The target is an LpdD-like chaperone-like domain-containing protein from Oscillospiraceae: MKHFTHEQMFRGKPITAEITVTDCGVQVGLYGGDKPHIGAVGIAAPDGNITVTQFEGHKEGILCQHWCEELFKAVNCPVVVSAGIHYDNASKEEILQVVEISNVLLGIGIRKLQSI

The starting binder is a nanobody of 121 residues: EVQLVESGGRLVRTGGSLRLSCAASGRTSSIILYGWFRQAPGKEREVVAAIIVIVDDTWHADFVKGRFTISRDNAKNTVYLQMNSLKPEDTAVYYCAAGHGTNGYTEYSYWGQGTQVTVSS

Backbone model:
Amino acid sequence: MKHFTHEQMFRGKPITAEITVTDCGVQVGLYGGDKPHIGAVGIAAPDGNITVTQFEGHKEGILCQHWCEELFKAVNCPVVVSAGIHYDNASKEEILQVVEISNVLLGIGIRKLQSI
Amino acid sequence: EVQLVESGGRLVRTGGSLRLSCAASGRTSSIILYGWFRQAPGKEREVVAAIIVIVDDTWHADFVKGRFTISRDNAKNTVYLQMNSLKPEDTAVYYCAAGHGTNGYTEYSYWGQGTQVTVSS
Repeated sequence: MKHFTHEQMFRGKPITAEITVTDCGVQVGLYGGDKPHIGAVGIAAPDGNITVTQFEGHKEGILCQHWCEELFKAVNCPVVVSAGIHYDNASKEEILQVVEISNVLLGIGIRKLQSI
Repeated sequence: EVQLVESGGRLVRTGGSLRLSCAASGRTSSIILYGWFRQAPGKEREVVAAIIVIVDDTWHADFVKGRFTISRDNAKNTVYLQMNSLKPEDTAVYYCAAGHGTNGYTEYSYWGQGTQVTVSS
């Protein structure tokens, strides 16, 4: 069982991806900002079907969906992604920067998965 | 994956109006932005307008501001470009694009086949 952690700073707080790899399965925690939490959870089943649960008032579900899609393509195994990123008083532009950081962290995660 | 199909391009007179449609299908729930691009013969493809779903915001290039409007029907999973006050310079193939990020050219992962708009004098 292997563990990876990588992060990128934004507004003085990290956005962190914590990845646990089993024999066939990947579990991700994607958290960050002023109030890291759980806003959404995505699950890619063994057949590749993806479901996402998003709690009211949150938008992390779109990130969970994307991470599940890309990770399942990379490993062809079940995937679970939990995400919660909150920055106080974030502008629309700052929300877009968080999405871009999430995409960077996903790319790093995929490269790390491919190296094992 | 995401499939994009444009429709509505045709011949119109200068000063006329036209609405383009882009029907999106497939795994669209992870798309954070849609864009309209155009390419005239012998020219580079250029961005016309974008709609950023995650923050519910739109952007229009200066050369179309006040004339073109991007919009989206979430229920029909369709993106529109309303084009008013058309000029011969607007003659081009118009493309719909979609992506998972907002950093311009590297963030549009999916493209339609295009629809021809021709504006006559």

The site is mostly helical. Target residues K59, I62, Q65, H66, E69 and K73 form one stretch, and K92, I95, L96, V99, E100 and N103 another, while G48 to I50 lie in a strand. All three binder CDR loops reach this surface, and framework residue E1 forms a salt bridge with target K73. Numbering runs sequentially along each chain and follows no antibody scheme.

Each trial mutates the parent, the best design so far. All structures and binding effects are model predictions, so experiments might show something different.

## Trial 1: S30F

Of the parent and the S30F variant, the better predicted binder is the parent, by far. In CDR1, S30 rests against target Q65 and H66 and hydrogen bonds to E69. The variant cannot be placed reliably on the target. Phenylalanine lacks the hydroxyl for that bond, and its ring is probably too large here.

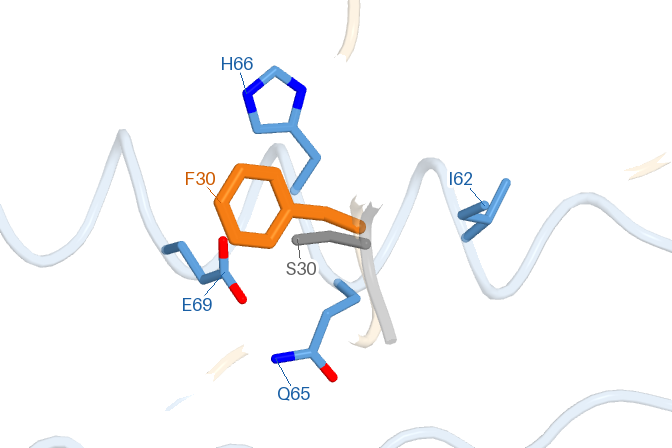
S30F laid onto the parent's pose, with the old side chain in gray, the new one in orange and target I62, Q65, H66 and E69 in blue. In every panel, a dashed line is a polar contact in that particular model; the text goes by what most predictions agree on, which may be fewer bonds.

## Trial 2: I52L

I52L is predicted to make a much worse binder. I52, in CDR2, lies against target L96, and the variant has no dependable pose for comparison. Leucine is just as large and nonpolar but branches one carbon farther from the backbone, which suggests that shape matters here.

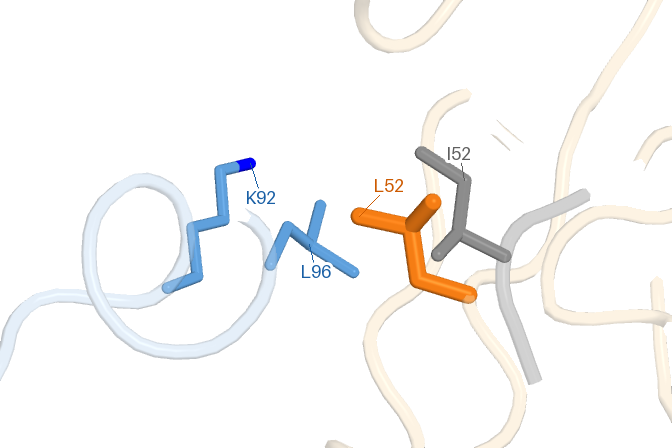
I52L beside target K92 and L96.

## Trial 3: S29G

Carrying S29G, the nanobody is expected to bind better than the parent. Both serine and glycine at this CDR1 position only graze target I62 and Q65, so the contacts do not explain the gain. Glycine may allow a backbone turn that suits the loop. This variant becomes the parent.

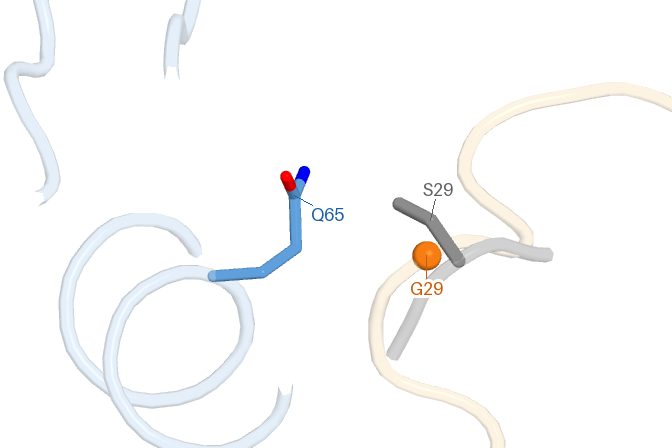
S29G near target Q65.

## Trial 4: I54W

With I54W, the modelled nanobody binds far less tightly. In the parent, CDR2 residue I54 touches target K59 and I62, and its backbone hydrogen bonds to K59. No trustworthy arrangement emerges for the variant. The bulky indole may keep the loop from settling against the helix.

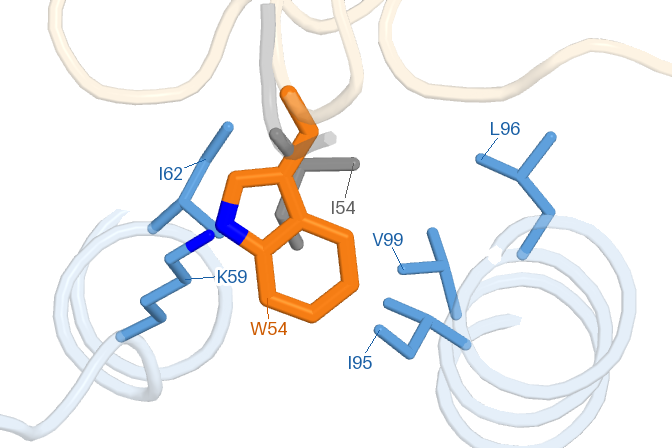
I54W with target K59, I62, I95, L96 and V99.

## Trial 5: H100R

Judged against the parent, the H100R variant's predicted hold is much looser. Binder H100, in CDR3, leans on target H66 and makes a backbone hydrogen bond to target N103. The variant's placement is uncertain, but a long, positively charged side chain is plausibly a poor substitute for a compact ring.

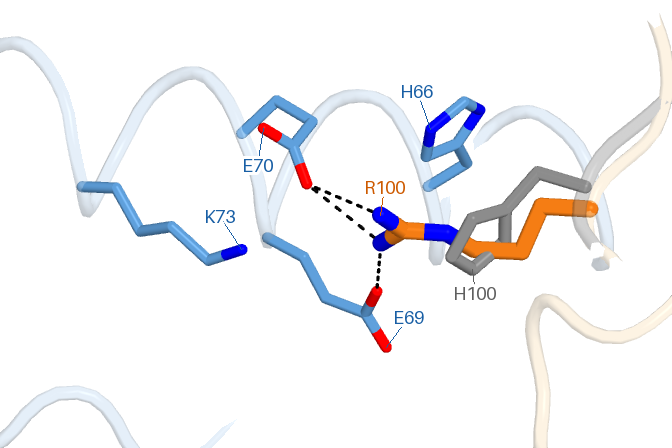
H100R with target H66, E69, E70 and K73.

## Trial 6: T102S

Against the parent, T102S roughly ties on computed affinity. In CDR3, T102 contacts target L96 and hydrogen bonds to target E100 through both backbone and side chain, whereas serine merely brushes target N103. Meanwhile, binder D56 gains a salt bridge with target K59, and binder Y105 meets target L96 and hydrogen bonds to its backbone. These gains may offset the losses. The parent keeps T102.

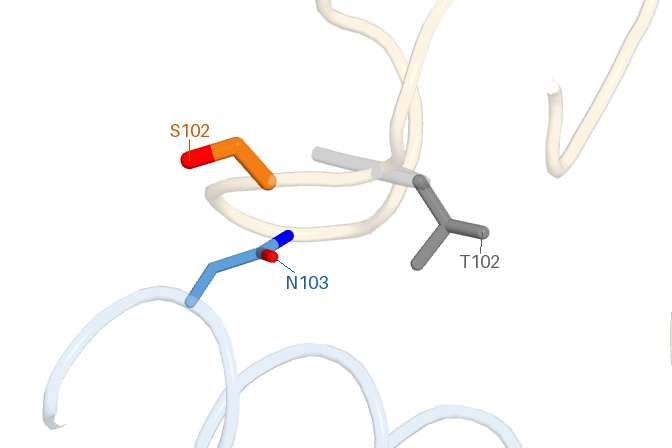
T102S near target N103, with the parent laid onto the new pose.

## Trial 7: I52P

Between the parent and I52P, the predictions strongly favor the parent. Whether the contact between binder position 52 and target L96 survives is unclear, since the variant finds no convincing pose. Proline shortens the side chain's reach and constrains the backbone. As with leucine, losing isoleucine's shape may be the problem.

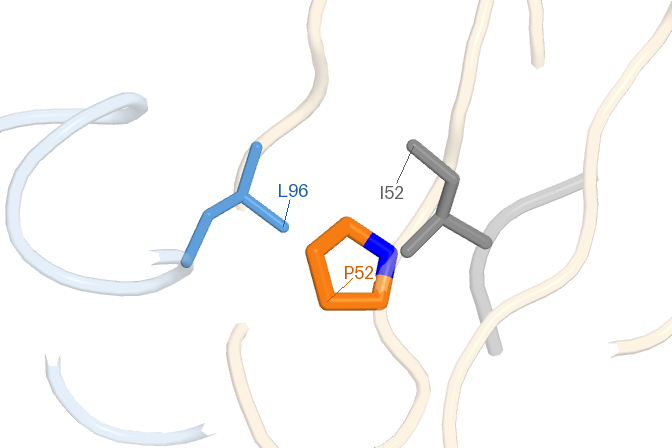
I52P beside target L96.

## Trial 8: G104P

G104P makes for a much better predicted binder. Neither residue at this CDR3 position keeps a stable contact with the target. Nearby, binder T102 gains contact with target V99, while binder D57 loses its packing and salt bridge with target K92. Proline may stiffen the loop in a favorable shape, though the contacts alone do not establish this. The new parent carries S29G+G104P.

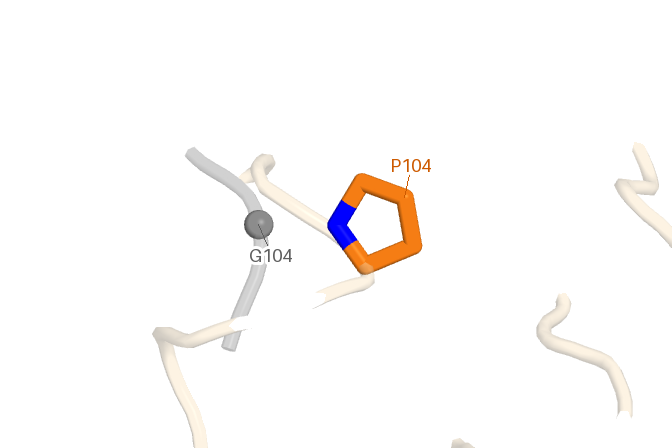
G104P, with no target residue close enough to be drawn.

## Trial 9: I54R

Carrying I54R, the nanobody is predicted to bind far worse than the parent. Binder I54 sits against target I62, with its backbone bonded to target K59, and the variant cannot be positioned with confidence. Arginine would bring length and positive charge beside a lysine and a nonpolar patch, both likely to be unwelcome.

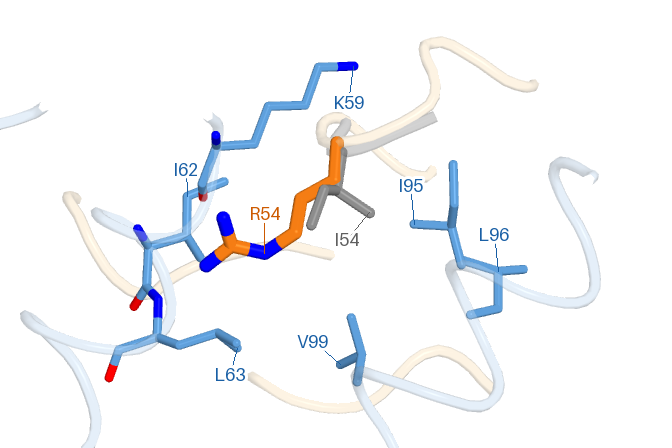
I54R laid onto the parent's pose, with target K59, I62, L63, I95, L96 and V99.

## Trial 10: G101L

With G101L, computed binding is much weaker. G101, in CDR3, makes only glancing contact with target N103, and the variant yields no reliable complex. Leucine may crowd the interface or disfavor a backbone shape open to glycine. A residue with little contact does not necessarily have room to grow.

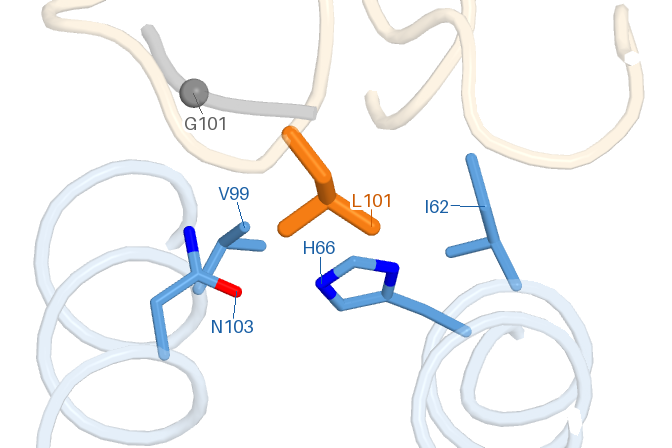
G101L with target I62, H66, V99 and N103.

## Trial 11: I31W

Compared with the parent, I31W has a looser predicted grip on the target. Old and new side chains at this CDR1 position both scarcely reach target I62, but binder I54 loses its contact with that residue. The larger ring may disturb the neighboring loop while adding nothing useful itself.

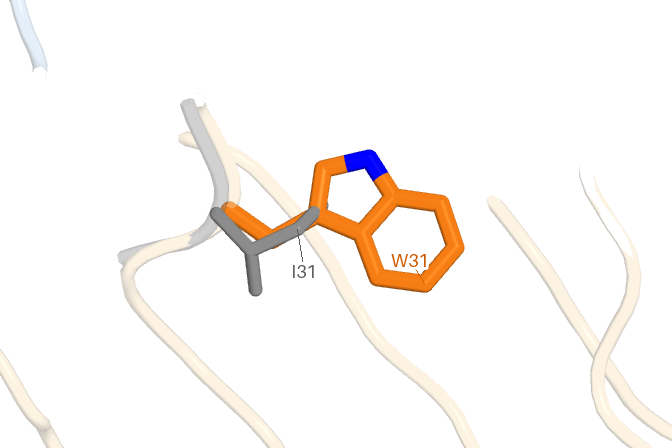
I31W, with no target residue near enough to show.

## Trial 12: R27V

R27V comes out about level with the parent on modelled affinity. In CDR1, R27 hydrogen bonds to the backbone of target G48 and lies along I50 and E69, while valine makes no lasting contact. Binder I32 also loses touch with target V99, and binder I54 loses its bond to target K59. In possible compensation, binder T28 now contacts target Q65 and hydrogen bonds to E69. The mutation is not kept.

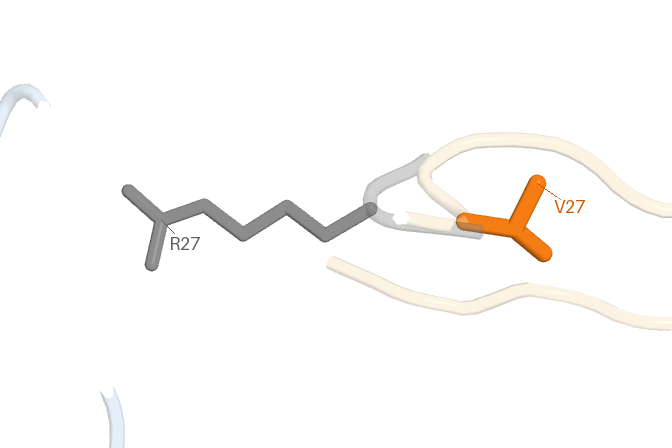
R27V, with the parent laid onto the new pose and no target residue close enough to draw.

## Trial 13: V55I

Of the parent and the V55I variant, neither is clearly the better predicted binder. Both side chains at this CDR2 position nestle against target K92, I95 and L96, and the variant adds a contact between binder I54 and target K59. The patch seems to accept an extra carbon without rewarding it. V55 stays.

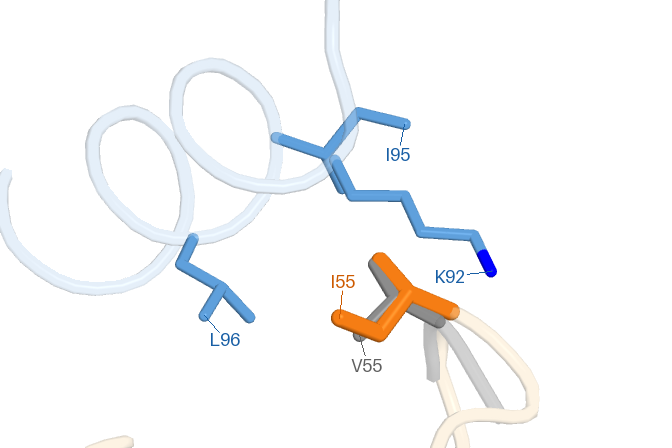
V55I with target K92, I95 and L96.

## Trial 14: I54V

I54V leaves predicted binding essentially unchanged. Valine preserves the contact with target I62, although the backbone hydrogen bond to target K59 disappears. Taken with tryptophan and arginine, this suggests that a compact nonpolar side chain matters more than that bond. The parent retains I54.

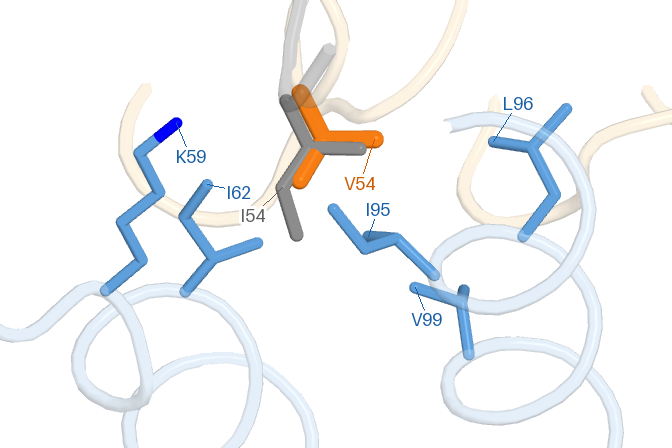
I54V with target K59, I62, I95, L96 and V99.

## Trial 15: I32L

Carrying I32L, the nanobody is expected to bind much worse than the parent. CDR1 residue I32 spans target I62 and V99, linking the two helical stretches. Leucine reaches only I62, and binder I54 loses its own contact there. Moving the branch point probably upsets the fit of this hydrophobic cluster.

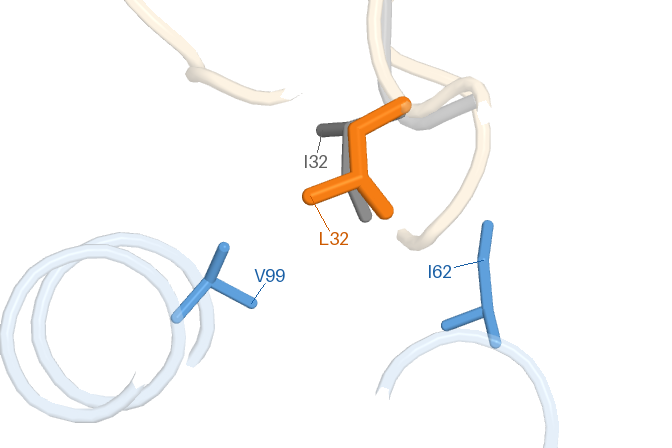
I32L beside target I62 and V99.

## Trial 16: S30M

With S30M, the nanobody is modelled as binding far less tightly. Methionine still touches target H66 but gives up serine's contact with Q65 and hydrogen bond to E69, and the pose shifts. Binder R27 leaves target G48 and I50 for a salt bridge with E70, close to the like charge of K73. Binder T28 gains a backbone hydrogen bond to target E69, and binder I32 parts from target I62. Like phenylalanine, methionine is probably too large for a place suited to a small polar residue.

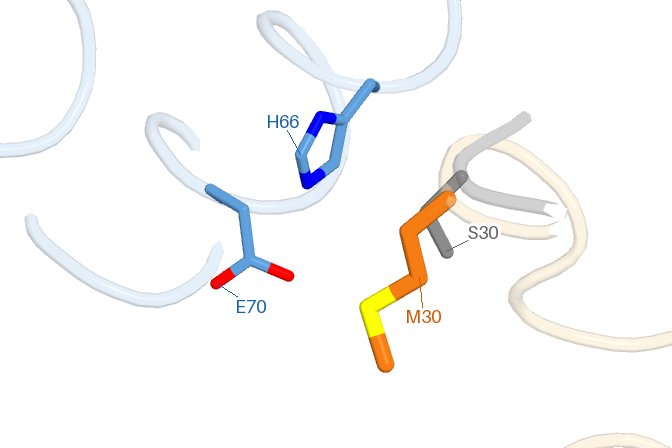
S30M with target H66 and E70, the parent laid onto the new pose.

## Trial 17: I54E

Against the parent, I54E loses heavily on predicted affinity. Glutamate lies against target K59, but no salt bridge appears, and both the backbone bond to K59 and the contact with target I62 are gone. A nearby opposite charge seems unable to make up for lost nonpolar packing.

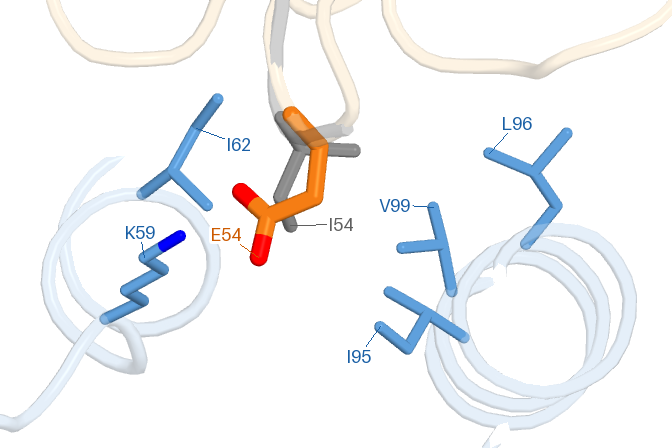
I54E with target K59, I62, I95, L96 and V99.

## What the target favors

The best design in the series carries S29G+G104P: EVQLVESGGRLVRTGGSLRLSCAASGRTGSIILYGWFRQAPGKEREVVAAIIVIVDDTWHADFVKGRFTISRDNAKNTVYLQMNSLKPEDTAVYYCAAGHGTNPYTEYSYWGQGTQVTVSS

It is predicted to bind far better than the starting nanobody, with moderate confidence in the modelled interface.

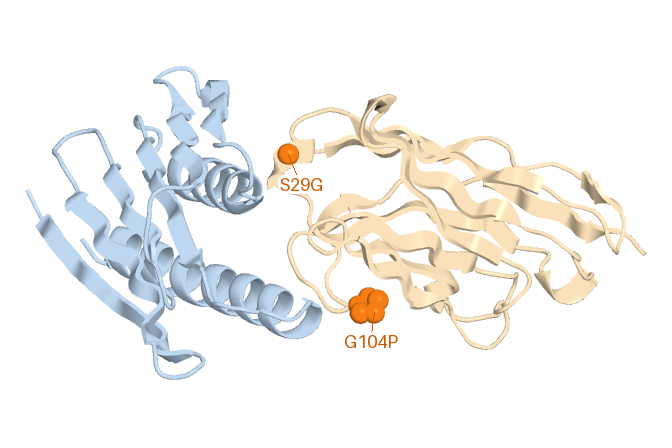
The whole final complex, with the target in pale blue, the binder in pale orange and the S29G+G104P changes as orange spheres.

The predictions favor compact, beta-branched nonpolar side chains on the target's hydrophobic helical surface: binder I32 on target I62 and V99, I52 on target L96, I54 on target I62, and V55 on target K92, I95 and L96. Isoleucine and valine serve about equally at binder positions 54 and 55, whereas even leucine is costly at 32 and 52.

Around this core, they favor the small hydroxyl-bearing S30 against target E69 and the ring of H100 against target H66. Binder R27 and T102 add hydrogen bonds but appear replaceable when other residues gain contacts, and the E1 salt bridge remains untested. Loop residues with little contact matter too, with glycine preferred at binder positions 29 and 101 and proline at 104, probably for reasons of backbone shape. The predicted liabilities are added bulk at binder positions 30, 31, 54 and 101, either charge at 54, arginine at 100 and proline at 52.